# A helical minibinder against a PC4-like domain

The target is a Planctomycetota protein containing a transcriptional coactivator p15 (PC4) C-terminal domain.

Target sequence: MTTNPSTTNSSNQPVSEVRDGAIKIAIFRNEPKQEGDRPRYSGKLTRSYRDASGDWHDTEYLSGTEFLRAARLMEKAYDAEIEQRAADKDAGPEPSV

Starting design, an 84-residue minibinder: SELEKRLKELLKRAKDLAKRSNDDSAKFIYNIKAKLLKQFLAYVREFESDGDISEDEREEFEELVEEFVEKIKAIAKKIAKKAD

Folding the sequences together gives this model.
């Protein structure tokens, strides 16, 4: 008996998201290439907006003070990634140097 | 321009730090920083080529650039301290 429901685009789903107003950083988990390596995380910065019909859209284009919110939001993303690594328990080997 | 040159230097440093850092969390954030700087650089270039910008918009733009640079630098300091 298989328990594989539809598995589409599983590698493109973010595992976490931080926001500052309409600005968000989606955090994606990247599987390690080699056993023994820790997962790595990447972030994608987007701006969400809602059109007149009420539909949500994401854009990578920012303007004006949205850049200031994005820069501030990077601190939240950094903290969130650190917390994610701590929650993974064994954060992996200590760096040499 | 001076603004463009400053942003290119910051972008180069962010890319270098992302490649050289031993800290995975630092790599994570330096890559985001580089992407944001690339977008802001494009925004600056578009502004400087736009003939429709008023004097008030230019002044606000220059203030925006200074604030953005300050926030980007503050993030680098936070990363360096926490990486200790």
């Amino acid at each position: 008996m298989t328990t594989n429901p539809s598995t589409t685009n599983s590698s493109n789903q973010p595992v976490s998201e931080v926001r500052d107003g309409a600005i968000k950083i989606a955090i994606f988990r990247n599987e390690p290439k080699q056993e023994g390596d820790r997962p790595r995380y990447s972030g994608k910065l987007t701006r969400s907006y809602r059109d007149a019909s009420g539909d949500w859209h994401d854009t990578e284009y920012l303007s004006g003070t949205e850049f200031l919110r994005a820069a501030r939001l990077m601190e939240k993303a950094y903290d969130a990634e650190i917390e994610q690594r701590a929650a993974d328990k064994d954060a992996g080997p200590e760096p040499s140097v | 321009s001076e603004l463009e040159k400053r942003l290119k230097e910051l972008l180069k440093r962010a890319k270098d730090l992302a490649k050289r850092s031993n800290d995975d969390s630092a790599k994570f954030i330096y890559n985001i920083k580089a992407k944001l700087l690339k977008q802001f650089l494009a925004y600056v270039r578009e502004f400087e080529s736009d003939g429709d910008i008023s004097e008030d918009e230019r002044e606000e733009f220059e203030e925006l650039v200074e604030e953005f640079v300050e926030k980007i630098k503050a993030i680098a300091k936070k990363i360096a301290k926490k990486a200790d």

The site spans a target helix, from T65 to R85, and neighboring strands and loops. The binder meets it with helices 2 and 3. Structures and binding effects here all come from prediction, with no laboratory measurement. Target residues are labeled as such below; all others are the binder's.

## The helix face and its flanks

Round 1 makes the swaps I29L, L36F and I79R. Both isoleucines touch target Y78, I29 also meets target M74, and L36 sits among target L45, F67, A70 and A71. What they produce is weaker predicted binding. L29 and R79 keep their partners, but F36 trades target F67 for I25 and M74, perhaps crowding its neighbors, since I32 and K33 lose contacts.

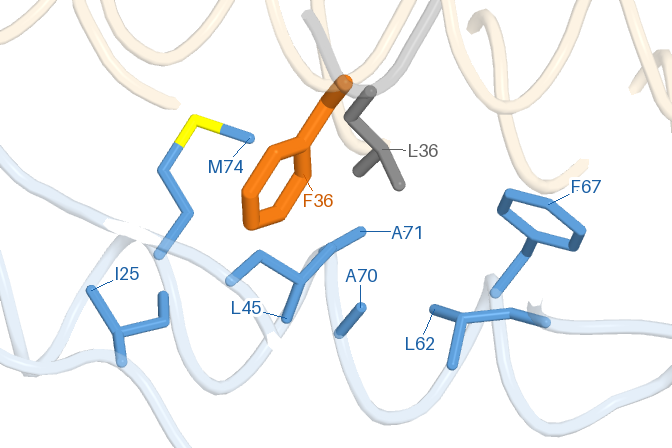
L36F near target I25, L45, F67 and M74, with the old side chain gray, the new one orange and target residues blue. Here and below, any dashes link polar atoms that lie close in one sampled model; a bond that most other predictions lack is treated as absent in the text.

Round 2 tries A26K, Y43S and L64M. A26 grazes target Y78, Y43 covers target S63, G64 and F67, and L64 meets target G64 and L68. The set is likely detrimental to binding. S43 retains only target F67, losing tyrosine's hydrogen bond to the target G64 backbone, while M64 leaves target L68 and K26 finds no steady partner. Thinner coverage may explain the drop.

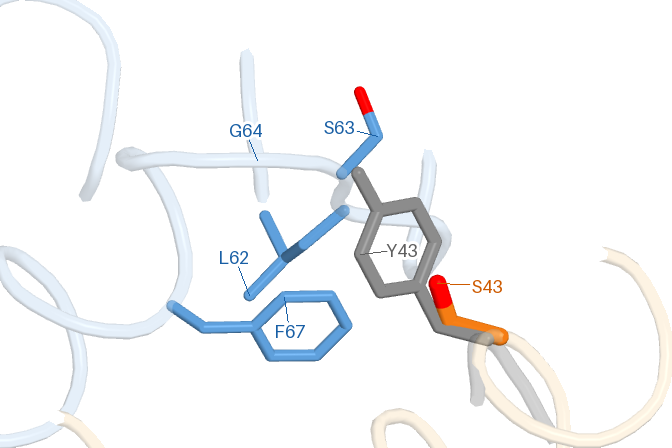
Y43S beside target S63, G64 and F67.

Round 3 brings K35R, K71R and I75V. K35 hydrogen-bonds to the target G43 backbone, K71 lies against target L68 and A71, and I75 touches target M74. Under this variant, predicted binding is essentially unaffected. R35 keeps its bond, R71 exchanges target A71 for a backbone bond to target L68, and V75 adds target E75. These conservative swaps stay behind.

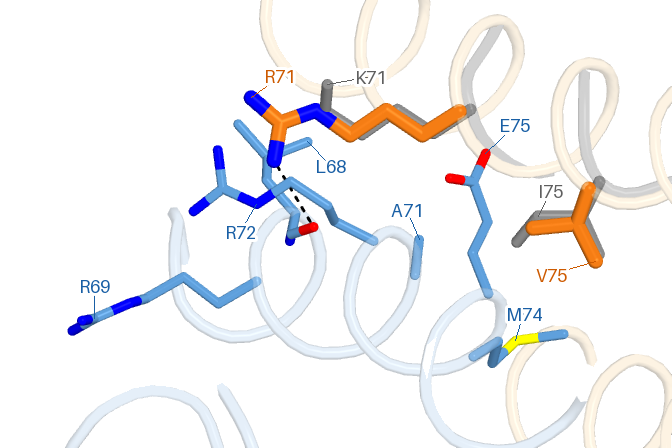
K71R and I75V near target L68, A71, M74 and E75.

Round 4 combines I32V, E67F and K78R. I32 nestles among target I25, G43 and M74, E67 touches target L68, and K78 meets target E75 and Y78 while forming a salt bridge with target D79. The result is far weaker predicted binding. The model cannot place the binder reliably, though a smaller valine might underfill the center.

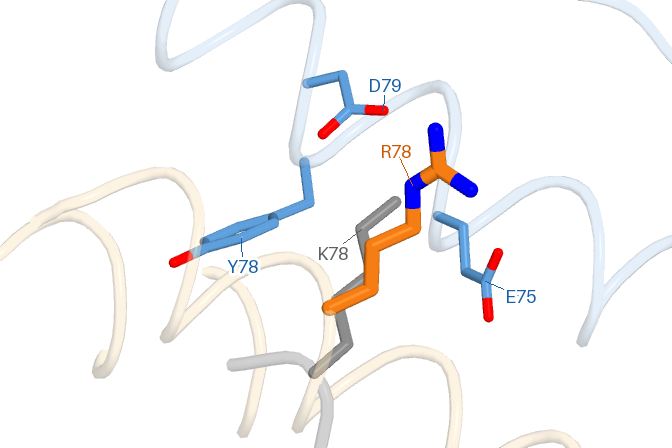
K78R, overlaid on the working design's pose, near target E75, Y78 and D79.

## Where strands meet helix

Round 5 introduces F28N, I32K and L64W. F28 reaches from target I27, Y41, S42 and G43 across to target A77 and E81; I32 lies nearby, and L64 meets target G64 and L68. The swaps are likely very detrimental to binding, and the complex becomes uncertain. Burying an amide and a charge in place of hydrophobic groups is plausibly costly.

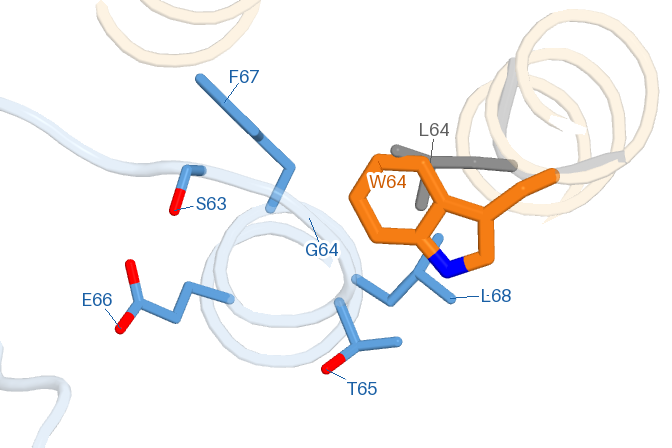
L64W, overlaid on the working design's pose, near target G64, T65 and L68.

Round 6 tests I29E, F40W and K78Q. I29 rests on target M74 and Y78, F40 touches target F67, and K78 pairs with target D79. Under this variant, binding is predicted to be strongly disfavored. No dependable arrangement emerges; an acid against a hydrophobic patch, a bulkier ring and a removed positive charge could each contribute.

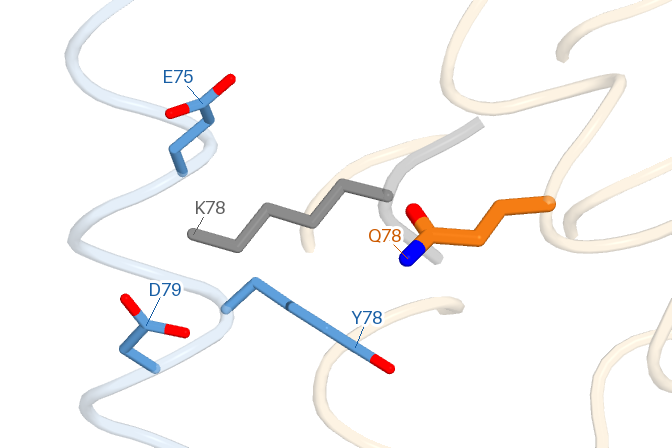
K78Q, overlaid on the working design's pose, near target E75, Y78 and D79.

Round 7 makes D24S, S25E and F68Q. D24 forms salt bridges with target R38, R40 and R85, S25 hydrogen-bonds to target E81 and R85, and F68 touches target F67 and A71. What follows is much weaker predicted binding, with no trustworthy placement. Glutamate may repel target E81, and glutamine may suit the nonpolar patch poorly.

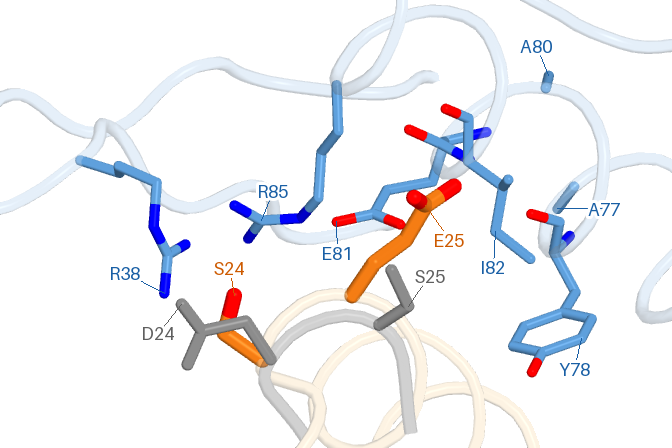
S25E and D24S, overlaid on the working design's pose, near target R38, E81 and R85.

Round 8 tries F28L, F40I and K71Y. F28 bridges the target's strands and helix, F40 meets target F67, and K71 touches target L68 and A71. These are likely to harm binding greatly. The binder's position is unresolved, but aliphatic side chains may be unable to cover what the two rings did.

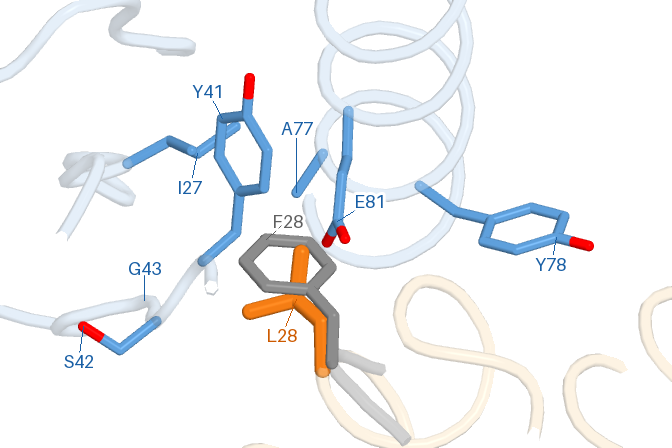
F28L among target I27, Y41, A77 and E81.

## Along the target helix

Round 9 brings Q39S, K71I and I79V. Q39 touches target F67 and bonds to the target E60 backbone, K71 lies on target L68 and A71, and I79 meets target Y78. Under this variant, binding is predicted to be favored, and it becomes the working design. S39 gives up target E60, V79 keeps its partner, and I71 adds target R72, which now pairs with binder E67. Removing a positive charge near that arginine may help, though no swap is tested alone.

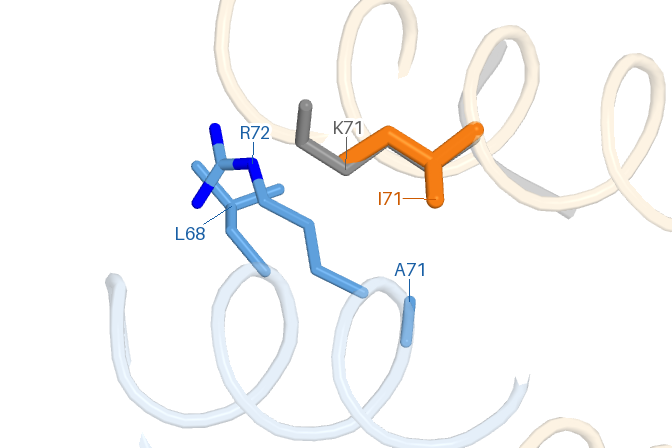
K71I beside target L68, A71 and R72.

Round 10 combines F28T, F40Q and I75L. F28 spans strands and helix, F40 touches target F67, and I75 now meets target M74 and E75. The outcome is far weaker predicted binding. T28 gains hydrogen bonds to target Y41 and E81 but loses target I27 and A77; Q40 and L75 keep their partners. Polar bonds apparently cannot replace the aromatic surfaces.

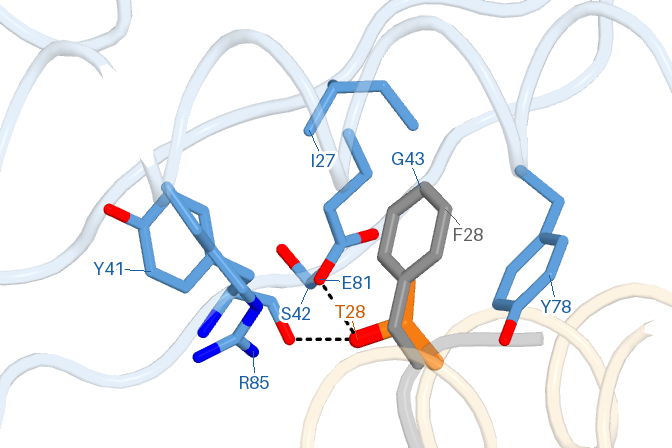
F28T near target I27, Y41 and E81.

Round 11 tests L3N, I75L and K81R. Of the old residues, only I75 steadily touches the target, at M74 and E75. The set is likely beneficial for binding, and all three swaps carry forward. L75 keeps the same partners, while N3 and R81 stay off the interface. K82 gains a salt bridge to target D79 as E67 loses its own to target R72, so the contacts offer no clear explanation.

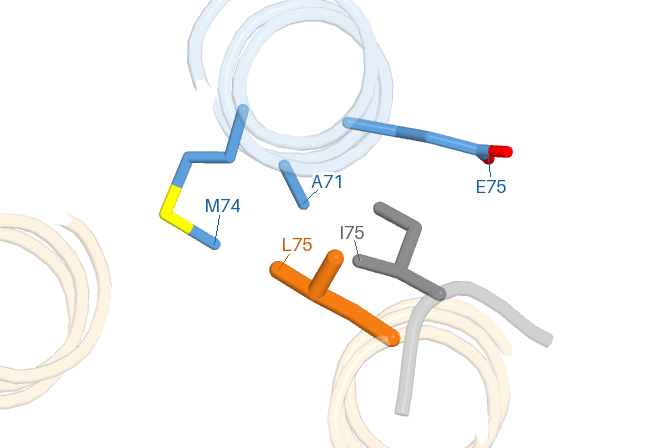
I75L beside target A71, M74 and E75.

## The arginine cluster and nearby core

Round 12 makes D23T, K27R and I32M. D23 has no steady partner, K27 brushes target R40, and I32 touches target G43 and M74. Under this variant, predicted binding is disfavored. T23 and R27 engage no further, while M32 adds target I25. D24 loses its bridge to target R40, and S25 and K33 also lose contacts, suggesting that helix 2 sits less well.

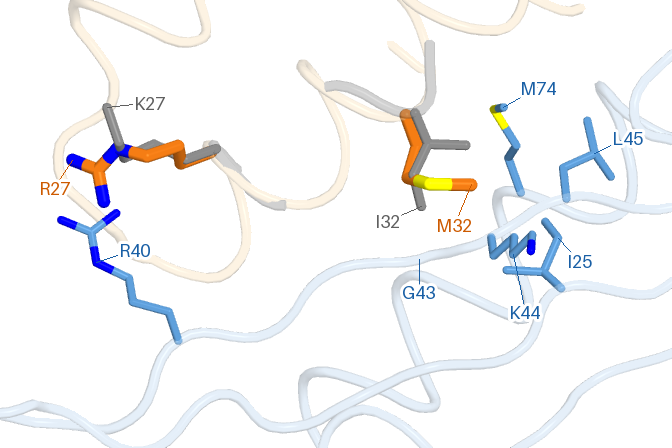
I32M and K27R near target I25, R40, G43 and M74.

Round 13 tries S25E, K33R and K82Y. S25 touches target Y78 and bonds to target E81 and R85, K33 meets target M74, and K82 lies on target Y78 and pairs with target D79. What they produce is weaker predicted binding. E25 merely touches target R85, R33 nearly leaves target M74, and Y82 trades its salt bridge for contact with target I82. The lost polar pairings may be responsible.

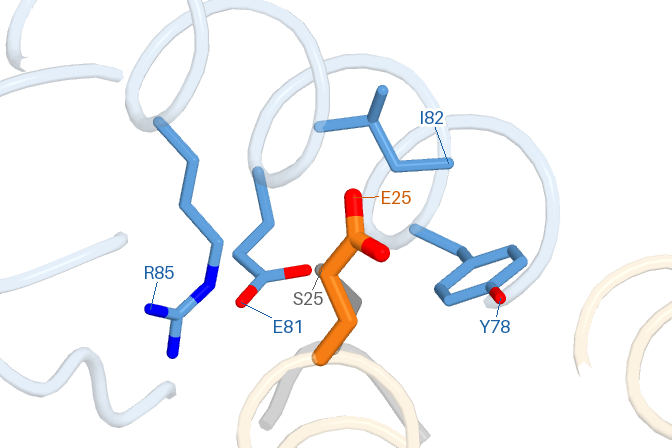
S25E near target Y78, E81 and R85.

Round 14 introduces D24L, L36M and F68L. D24 pairs with the target's arginine cluster, L36 touches target F67, A70, A71 and M74, and F68 meets target F67 and A71. The set is likely neutral for binding, and the working design stands. L24 lies against target R38 and R85, M36 meets target L45 and F67, and L68 shifts to target L68. Nonpolar contact, or E67's restored bridge to target R72, may offset the lost salt bridges.

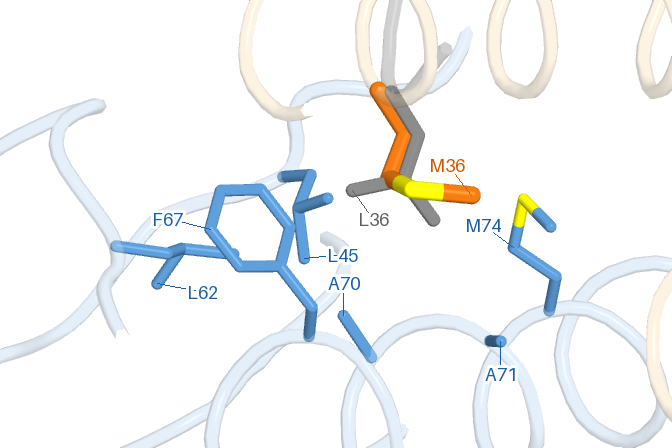
L36M among target L45, F67, A70 and M74.

## The hydrophobic stripe and its edges

Round 15 brings A26L, I29M and F68N. A26 skims target Y78, I29 touches target M74 and Y78, and F68 meets target F67 and A71. Under this variant, binding is predicted to be strongly disfavored. L26 adds nothing, M29 loses target M74, and N68 leaves target A71 while bonding to the target F67 backbone. Since leucine was tolerated at 68, polarity there is a plausible liability.

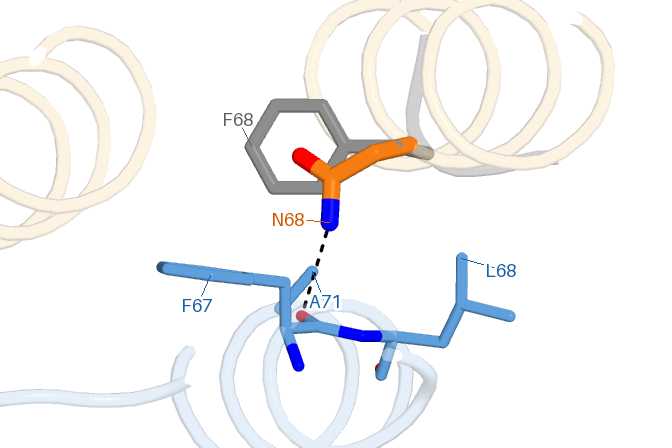
F68N beside target F67, L68 and A71.

Round 16 combines L36I, F40Y and E67L. L36 sits against target F67, A70, A71 and M74, F40 touches target F67, and E67 meets target L68. The result is weaker predicted binding. Y40 and L67 keep their partners, but I36 reaches only target L45 and M74. Branching close to the backbone may fit this spot poorly.

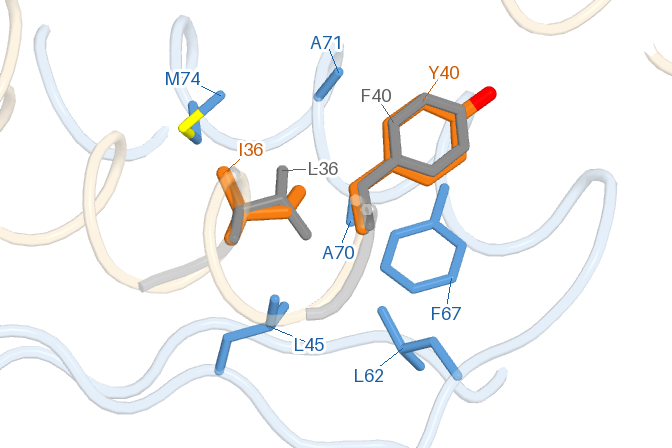
L36I and F40Y near target L45, F67 and M74.

Round 17 tests A26E, F28L and I29G. A26 grazes target Y78, F28 spans strands and helix, and I29 covers target M74 and Y78. These are likely very detrimental to binding. L28 holds the strands but loses target A77 and E81, G29 scarcely reaches target M74, and E26 brushes the like-charged target E81. The core probably hollows out, and glycine may also loosen helix 2.

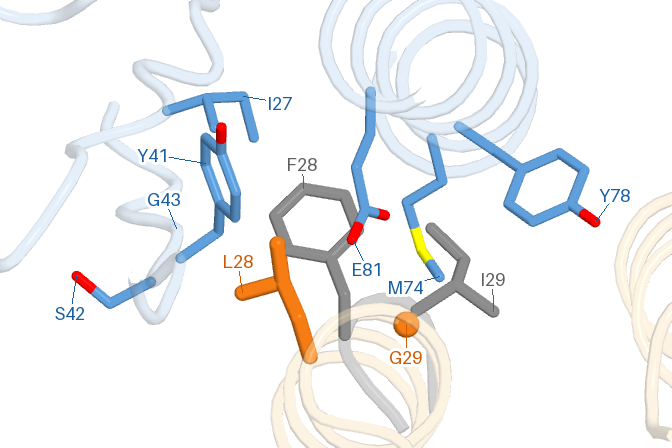
F28L and I29G near target I27, Y41, M74 and E81.

Round 18 makes D24H, I32L and I71W. D24 pairs with target R38, R40 and R85, I32 touches target G43 and M74, and I71 meets target L68, A71 and R72. Under this variant, predicted binding is disfavored. L32 adds target I25, but H24 keeps only target R85 and W71 only target R72. Tryptophan may be too bulky, and lost salt bridges may go uncompensated here.

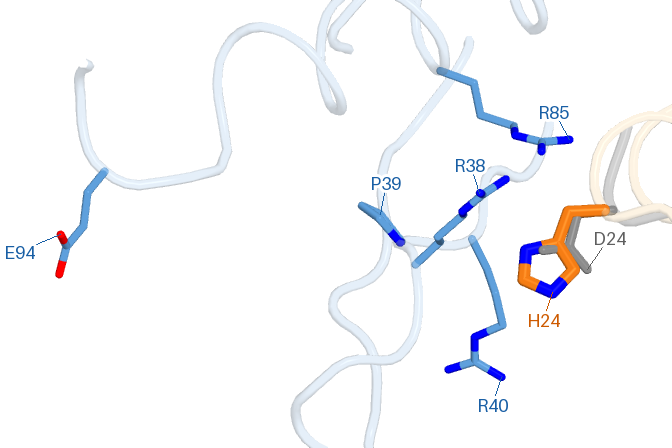
D24H near target R38, R40 and R85.

Round 19 tries I29L, F40L and V79Y. I29 touches target M74 and Y78, F40 meets target F67, and V79 rests on target Y78. What they produce is weaker predicted binding. Each keeps its partners, but D24, Y43 and K78 lose contacts, hinting that the altered shapes shift the binder.

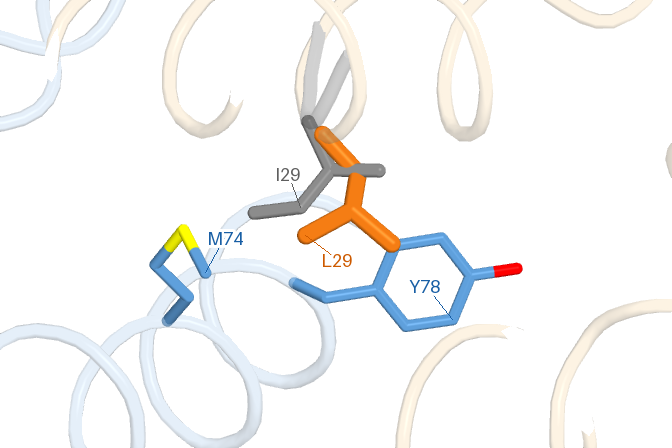
I29L beside target M74 and Y78.

## What the target wants

The best design comes from round 11 and carries L3N, Q39S, K71I, I75L, I79V and K81R. It is predicted to bind better than the start, with a confidently modeled interface.

Final sequence: SENEKRLKELLKRAKDLAKRSNDDSAKFIYNIKAKLLKSFLAYVREFESDGDISEDEREEFEELVEEFVEIIKALAKKVARKAD

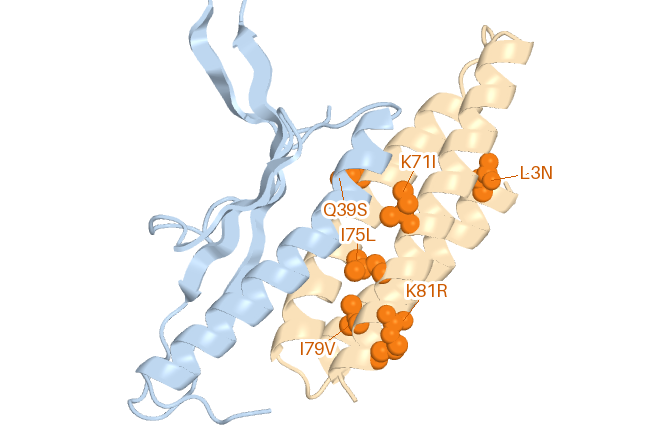
The final complex, with the target pale blue, the binder pale orange and side chains that differ from the start as orange spheres.

Because swaps always come in groups, each preference is an inference. The predictions favor a hydrophobic stripe on helix 2: F28 between the target's strands and helix, I29 and I32 around target M74, and L36 and F40 beside target F67, with Y43 covering the adjacent loop. Every variant altering 28, 29, 32 or 40 fares worse, even with similar side chains. Position 36 appears to accept methionine.

On helix 3, the predictions favor a nonpolar residue at 68 and aliphatic ones at 71, 75 and 79. At the rim, they favor small, polar S25 near target E81 and R85, and lysines at 78 and 82 facing target D79. D24 complements the target's arginines, although one variant does as well with leucine. The swaps to avoid, by these predictions, are polar or smaller residues in place of F28, polar ones elsewhere in the core, glutamate at 25, and large aromatics at 71 or 79.